Designing a minibinder against nuclear receptor 2C2-associated protein

The target is nuclear receptor 2C2-associated protein from Neoptera.

Target sequence: MNILTKVKYSCRVSSVLNKDVKQHGKQFMFDTREETSWNSDEGTPQFITLSLEEPQKVSGFSFQFQGGFSGQKSELIMYSADGAQIHQEPFYPEDINSPQVFPIAESVREKACSKLKFVFESSTDLFGRIIVYDLQLLG

Starting minibinder: MSRIERYKKVLDFLEKIAEAQGNEEALEVIKEIREIVSEDPARAYRMMQEFLSKNPEMKEELREGFQ

Structure prediction before any mutation:
């Protein structure tokens, strides 16, 4: 079940291609349209930060990338309501166009999380760009 | 488009630049990368990064022309 359909949240991204938020902005990761995406600008690292209005227990997340613009060496960082980091773990997407589910370490699934940061230290794109069609939090 | 398909298109673009320049050394490196891109795309990626770091003008042309 996608937590983001049940809780109010805000999102920040590291960059947007050519600063063109109308065509490539963060909103396109959450609009349920298959043809729209967030496109980062070039450079590494790139990141996505989700801030949840109410703390949530998160069991996993799902990304749909554009092949050729997928994260490689990637990290999830989770924070509690008071801003303390409660977890950090690596993840390594496959460079495919289909949605991919990433389970979170079982030891932290019972901890309430108020902010998640997804850091892409590298990309399969030679210029470090990331393209995401869809991002879900699973709980 | 897959990672391999995208890398092949990048190699095609670089090959055209190298051919126009008469740059035989670059063409040999591109050929080496193309031979492995389907079997070992991670290694092809590293070789392409090293190639582009040594060829900054080609890197800039790729950035501008291949978006």
């Amino acid at each position: 079940m996608n937590i983001l359909t049940k809780v109010k949240y805000s999102c920040r991204v590291s960059s947007v291609l050519n600063k063109d938020v109308k065509q490539h902005g963060k909103q396109f990761m959450f609009d349920t349209r298959e043809e729209t995406s967030w496109n980062s600008d070039e450079g590494t690292p790139q990141f996505i930060t989700l801030s949840l209005e109410e703390p949530q227990k998160v069991s996993g997340f799902s990304f749909q990338f554009q092949g050729g613009f997928s994260g490689q060496k990637s990290e999830l960082i989770m924070y509690s309501a008071d801003g303390a980091q409660i977890h950090q773990e690596p993840f390594y997407p496959e460079d495919i166009n289909s949605p991919q589910v990433f389970p979170i370490a079982e030891s932290v699934r019972e901890k309430a999380c108020s902010k998640l940061k997804f850091v892409f230290e590298s990309s399969t794109d030679l210029f470090g760009r990331i393209i995401v069609y869809d991002l879900q939090l699973l709980g | 488009m897959s990672r391999i398909e995208r890398y092949k298109k990048v190699l095609d673009f670089l090959e055209k630049i190298a051919e126009a320049q008469g740059n035989e050394e670059a063409l040999e490196v591109i050929k080496e990368i193309r031979e492995i891109v389907s079997e070992d795309p991670a290694r092809a990626y590293r070789m392409m990064q090293e190639f582009l770091s040594k060829n900054p003008e080609m890197k800039e042309e790729l950035r501008e022309g291949f978006q």

Every structure described here, and every gain, loss or tie, is a computational estimate rather than a measurement.

The first candidate, S2N/Y45F/R46D, ranks better than the starting design. The start has no reliable predicted placement on the target, whereas this candidate settles into one. The binder's new Phe45, in helix 3, rests against the target's Thr124 and Leu126. Its loop residue Asn2 only grazes the target's Asp95, and Asp46 makes no lasting contact. A nonpolar ring is a natural partner for a leucine, but the three swaps arrive together and none can be credited alone. All three are carried into the running best.

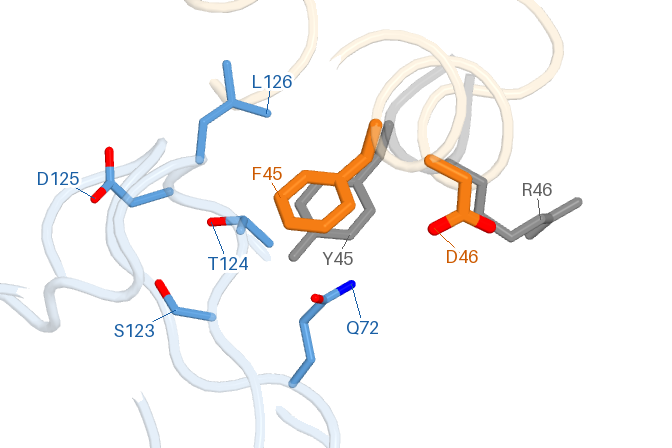
Y45F and R46D near the target's Thr124 and Leu126, with old side chains in gray, new ones in orange and target residues in blue. The close-ups each come from a single predicted structure, whose polar contacts are dashed; the text counts only contacts that most of the models share.

F45L/Q49E, both in helix 3, is a predicted loss. Leu45 still lies on the target's Thr124 and Leu126. The binder's Gln49, however, packs on Leu126 and hydrogen bonds to its backbone, while Glu49 hardly reaches it. The backbone hydrogen bond from the binder's Arg3 to the target's Asp95 also disappears. A carboxylate is a plausible misfit beside a leucine, though the smaller side chain at 45 may share the blame.

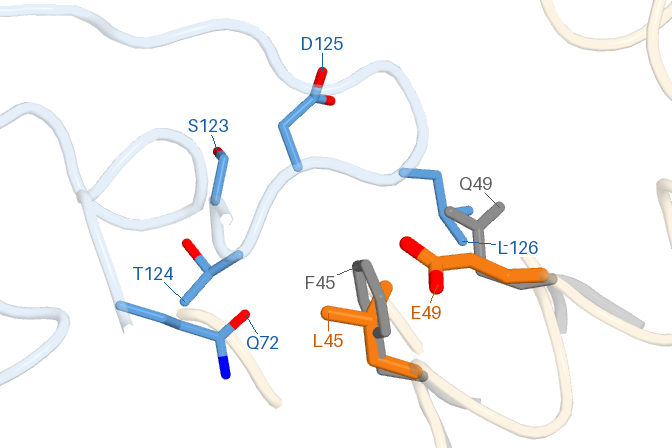
F45L and Q49E beside the target's Thr124, Asp125 and Leu126.

With R6W/F45L the design ranks far worse, and its placement becomes uncertain. In the running best, Arg6 of helix 1 lies against the target's Gly68 and Phe69 and forms a salt bridge with Asp125. Tryptophan is bulky, rigid and uncharged, so it cannot supply that bridge. Since the previous candidate stays docked with Leu45, suspicion falls mainly on Trp6, although it is not tested alone.

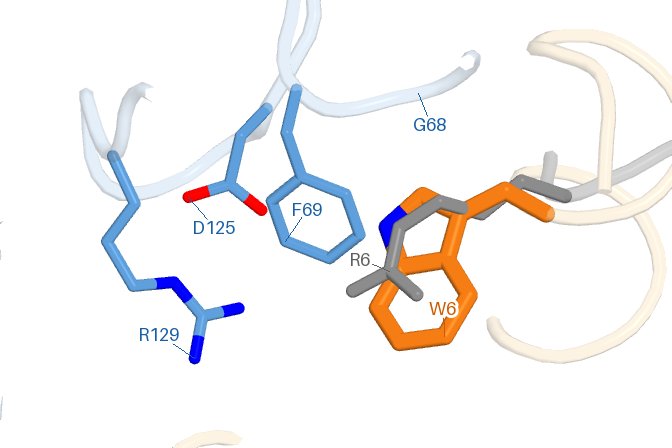
R6W with the target's Gly68, Phe69, Asp125 and Arg129.

P41D/F45Y/L62I is expected to hurt badly, and no dependable complex emerges. The binder's Pro41, in helix 3, has no stable contact to lose. Tyr45 puts a hydroxyl back on the ring that meets the target's Thr124 and Leu126, and Ile62 moves the branch point of a helix 4 side chain that packs on the target's Phe127. Either could disturb a close fit, but the effects cannot be separated.

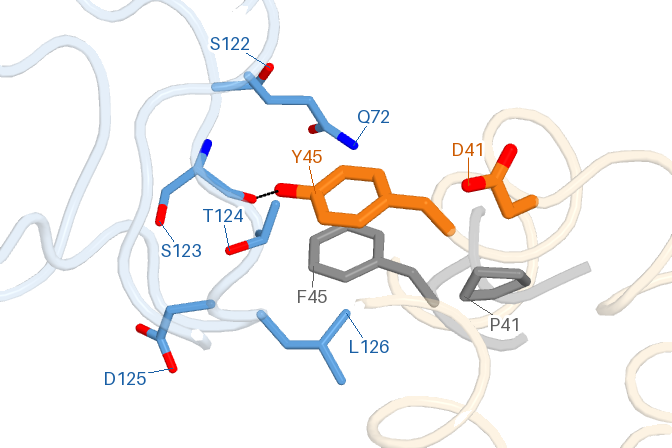
F45Y and P41D near the target's Ser123, Thr124 and Leu126.

The single swap Y7R brings a large predicted loss. Tyr7, in the binder's helix 1, hydrogen bonds to the backbone of the target's Thr124, and with arginine there the binder has no convincing position. Arginine can also donate hydrogen bonds, so the likely lesson concerns geometry: a stiff ring holds its hydroxyl in one place, as a flexible charged chain cannot.

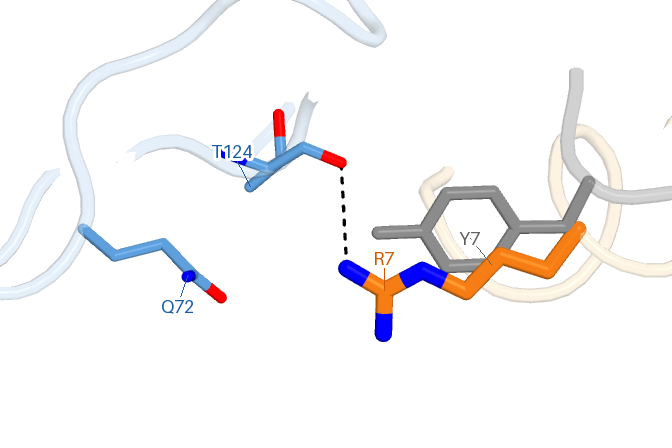
Y7R with the target's Gln72 and Thr124.

R3H/Y7Q also ranks far worse and leaves the docking unresolved. Both swaps fall in helix 1. In the running best, Arg3 packs on the target's Asp95 and Thr124 and makes a backbone hydrogen bond with Asp95, while Tyr7 bonds to the Thr124 backbone. Histidine gives up length and most of the positive charge, and glutamine gives up the ring. Either change could account for the result.

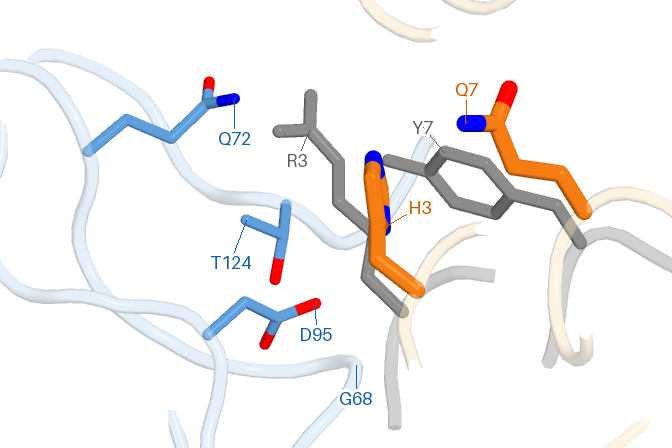
R3H and Y7Q among the target's Gly68, Gln72, Asp95 and Thr124.

R3S ranks about the same as the running best. Ser3 keeps the backbone hydrogen bond and the packing with the target's Asp95, loses the contact with Thr124, and adds a further hydrogen bond to Asp95. A small hydroxyl near the start of a helix is well placed to meet a carboxylate, which may offset the lost packing. A positive charge thus seems dispensable here, but with no gain, Arg3 stays.

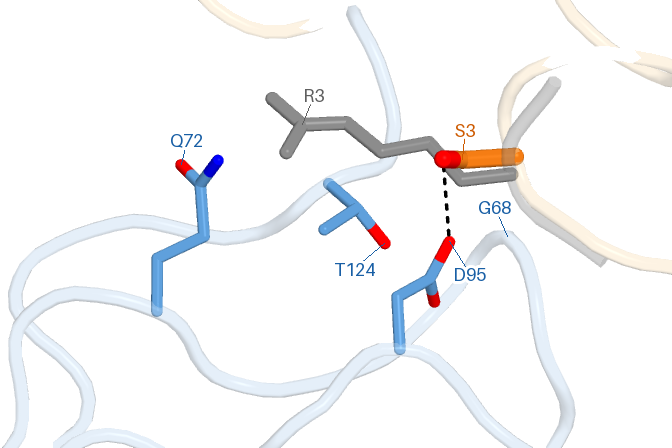
R3S beside the target's Asp95 and Thr124.

For N2G/R3A the prediction is a large loss, with no trustworthy binding arrangement. The binder gives up Asn2's faint touch on the target's Asp95 and Arg3's packing on Asp95 and Thr124. Alanine lacks the hydroxyl that serine offers, and glycine may loosen the start of the chain. Both are reasonable explanations, and this pair does not distinguish them.

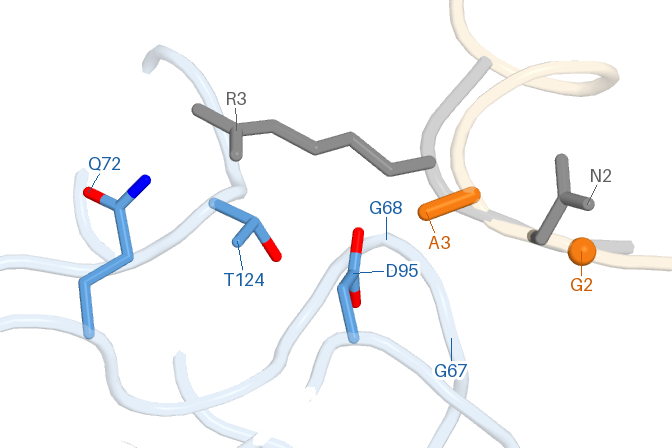
R3A and N2G near the target's Gly67, Gly68 and Asp95.

N2I/F45L/K59L leaves the ranking essentially unchanged. Ile2 packs on the target's Gly67, Leu45 keeps the contacts with Thr124 and Leu126, and Leu59 in helix 4 lies on Phe127 as Lys59 does. Elsewhere, the binder's Arg3 gains a hydrogen bond to the target's Gln72, and the binder's Leu52 picks up contact with Leu126 as Val10 loses it. Leucine is therefore tolerated at 45 and 59 in this combination, though gains and losses may be cancelling. These swaps are not carried forward.

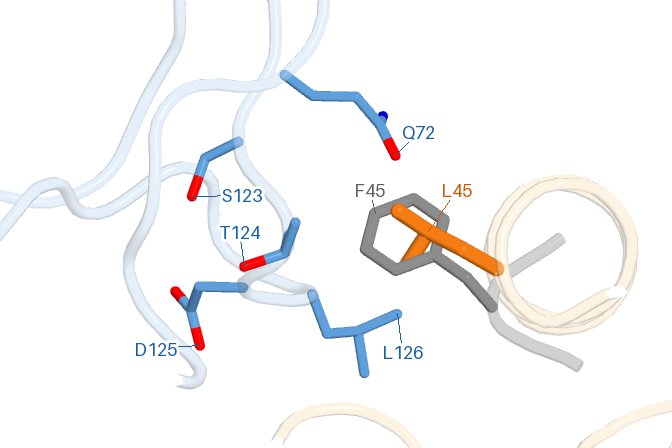
F45L against the target's Thr124 and Leu126.

R3T ranks worse. Thr3 hydrogen bonds to the target's Asp95 and to the backbone of Gly68, but Arg3's backbone bond to Asp95 and its packing on Asp95 and Thr124 are gone. Serine keeps that backbone bond, so threonine's extra methyl group may be shifting the start of helix 1. New hydrogen bonds do not necessarily pay for the contacts they displace.

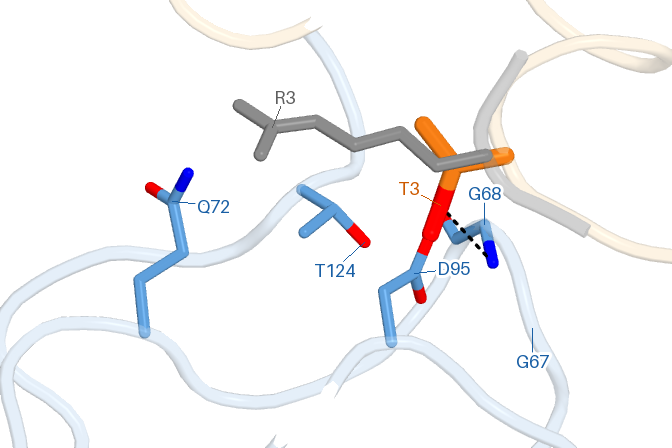
R3T with the target's Gly68, Asp95 and Thr124.

Q49M is a predicted gain. The binder's Gln49 both packs on the target's Leu126 and hydrogen bonds to its backbone, while Met49 keeps only the packing. The inference is that a flexible nonpolar side chain against this leucine is worth more than the bond, since burying an amide means stripping away its water. That also fits the earlier loss with Glu49. Met49 joins the running best.

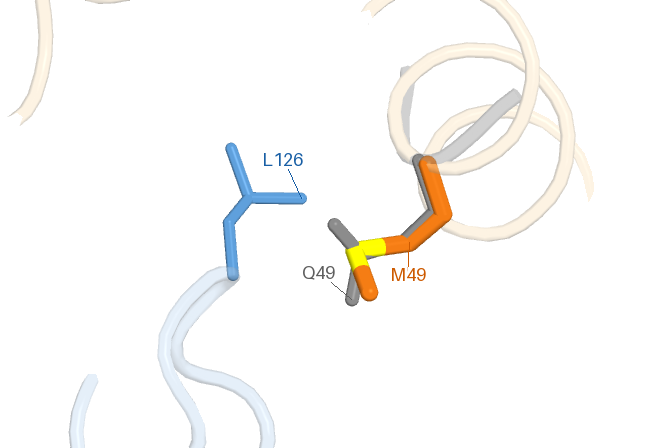
Q49M beside the target's Leu126.

F13I is expected to hurt. Neither phenylalanine nor isoleucine at this helix 1 position makes a persistent contact with the target, so the interface does not explain the loss. The ring may help pack the binder's own helices together.

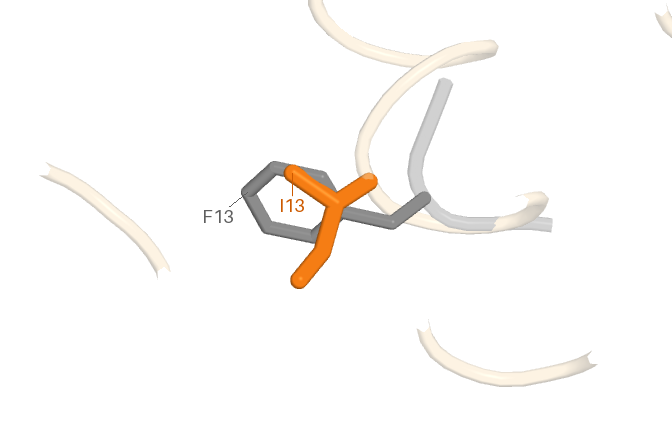
F13I in the binder, with no target residue close enough to be drawn.

R3H, now on its own, ranks far worse. His3 shows the same contacts as Arg3: the backbone hydrogen bond to the target's Asp95 and packing on Asp95 and Thr124. The contacts therefore offer no explanation. Lost charge alone is an unlikely cause, given the tie with serine, so the ring's shape may be at fault. This swap could by itself account for much of the R3H/Y7Q loss.

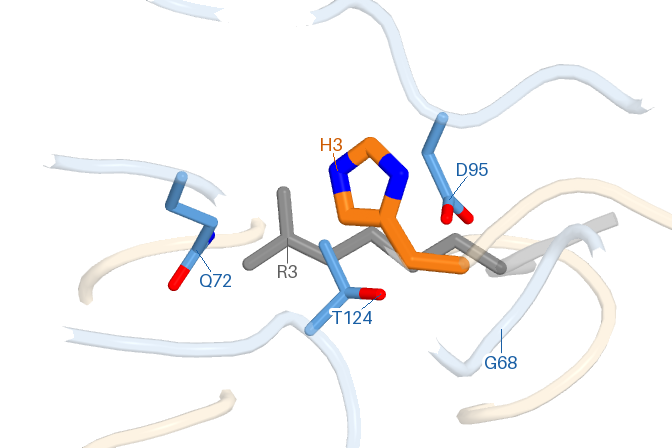
R3H beside the target's Asp95 and Thr124.

V10A is expected to help. The binder's Val10, in helix 1, packs on the target's Leu126, and Ala10 only brushes it. In exchange, the binder's Tyr7 now packs on Leu126 and its Arg3 hydrogen bonds to the target's Gln72. Trimming the side chain seems to let helix 1 seat better, and alanine also favors a helix more than valine does. The running best takes on Ala10.

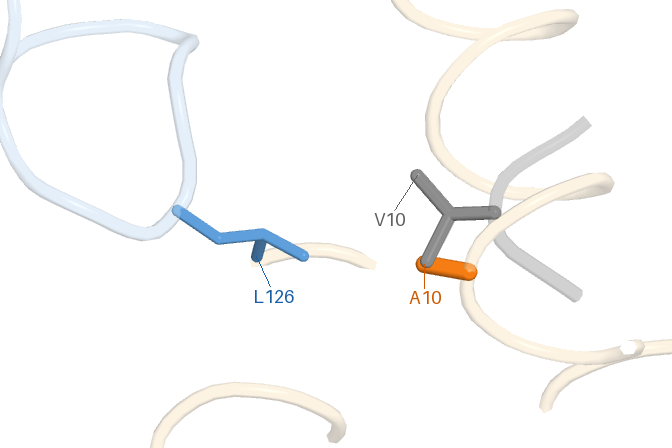
V10A next to the target's Leu126.

R63E produces a large predicted loss, and the binder no longer docks with any confidence. Arg63, in helix 4, packs on the target's Glu42 and Phe127 and forms a salt bridge with Glu42. The swap shortens the side chain and puts a negative charge opposite another one, which probably turns an attraction into a repulsion.

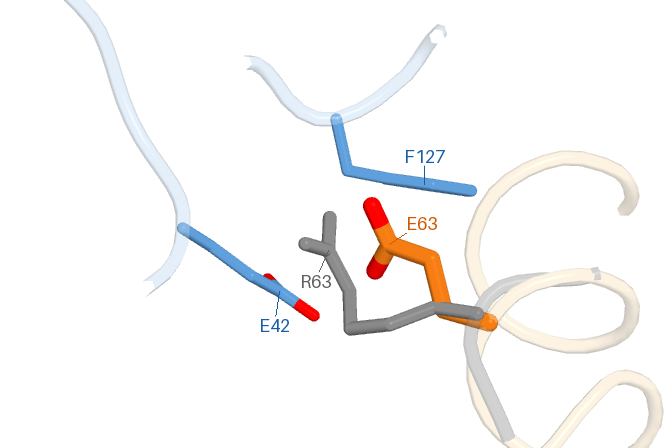
R63E laid onto the pose of the running best, with the target's Glu42 and Phe127.

With K59Q the design again ranks far worse and lacks a reliable placement. The binder's Lys59 packs on the target's Phe127. Glutamine removes the charge, but so does leucine, which is tolerated in N2I/F45L/K59L. A better guess is that the target's ring needs enough hydrocarbon to rest against, which lysine and leucine supply and the shorter, polar glutamine does not.

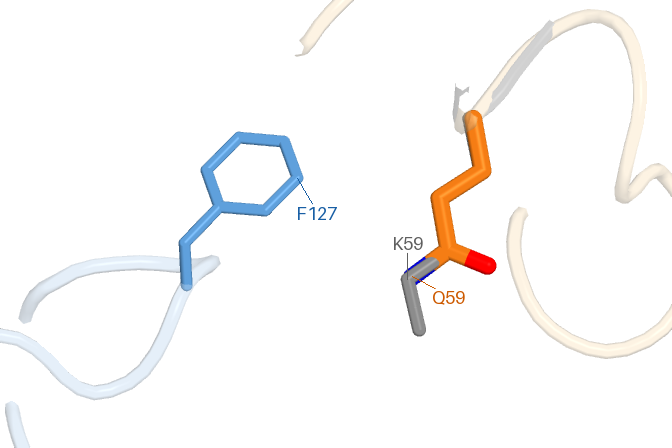
K59Q laid onto the pose of the running best, with the target's Phe127.

R6H is expected to hurt substantially. His6 still packs on the target's Gly68 and Phe69, and it avoids Arg6's closeness to the like-charged Arg129 of the target. However, the salt bridge with Asp125 becomes a plain hydrogen bond. The binder's Met1 gains contacts with the target's Gln66 and Phe69, while the Arg3 bond to Gln72 and the Tyr7 packing on Leu126 both vanish. Arginine's reach and charge appear to position helix 1, consistent with the loss in the Trp6 candidate.

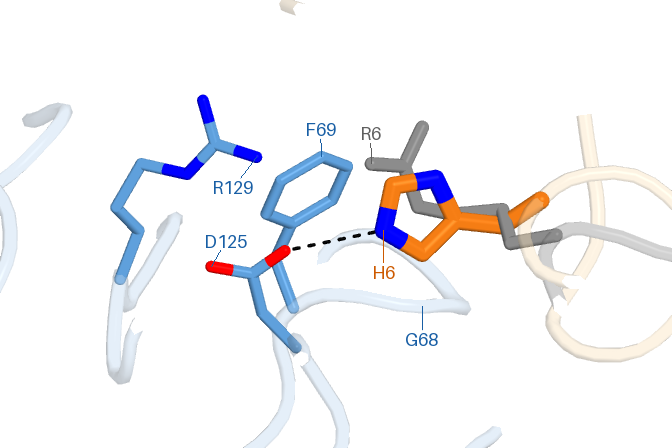
R6H among the target's Gly68, Phe69, Asp125 and Arg129.

S53A/K59R ranks better. Position 53, in the binder's helix 3, has no lasting target contact as either serine or alanine, and Arg59 packs on the target's Phe127 as Lys59 does, so the contacts alone do not explain the gain. Arginine's flat guanidinium group may sit well against an aromatic ring, and alanine may steady the helix, but neither swap is isolated. Both enter the running best.

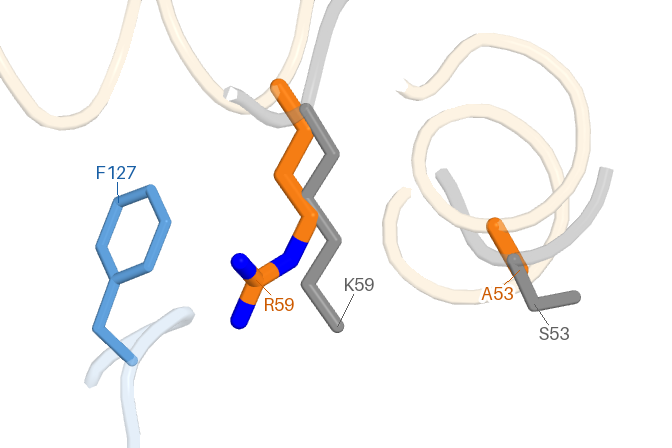
K59R and S53A, with the target's Phe127.

That candidate is the best design overall. It carries S2N/V10A/Y45F/R46D/Q49M/S53A/K59R, ranks far better than the start, and has a confidently predicted interface.

Final minibinder: MNRIERYKKALDFLEKIAEAQGNEEALEVIKEIREIVSEDPARAFDMMMEFLAKNPEMREELREGFQ

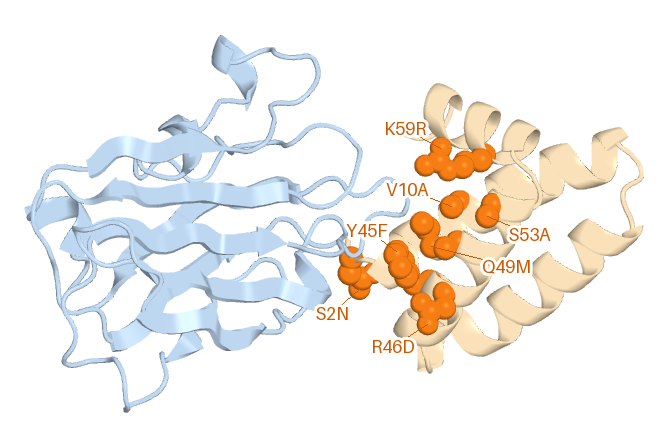
The whole final complex, with the target in pale blue, the binder in pale orange and side chains that differ from the start as orange spheres.

The predictions favor a binder that surrounds the target's loop from Thr124 to Phe127 with nonpolar surface. The target's Leu126 is covered by the binder's Tyr7, Phe45, Met48 and Met49. Methionine is preferred to glutamine at 49, phenylalanine is retained at 45 with leucine tolerated in one combination, and a small residue at 10 seems to make room for the rest. The target's Phe127 is covered by the binder's Arg59, Leu62 and Arg63, where side chains with a substantial hydrocarbon portion appear to suit it.

Around this packing, the predictions favor particular polar groups. The binder's Arg63 pairs with the target's Glu42, and Tyr7 bonds to the Thr124 backbone. Arg3 meets the target's Gln72 and Asp95, with serine a roughly equal substitute when tried. Arg6 lies on the target's Gly68 and Phe69 and is preferred to histidine despite the nearby Arg129, although its earlier salt bridge to Asp125 is not seen in the final model.

The single swaps to avoid in the binder, by these predictions, are histidine or threonine at 3, histidine at 6, arginine at 7, glutamine at 59 and glutamate at 63. Tryptophan at 6 and glutamate at 49 are suspect, having been tried only alongside another swap. Phe13 is also worth keeping, even without a steady contact with the target.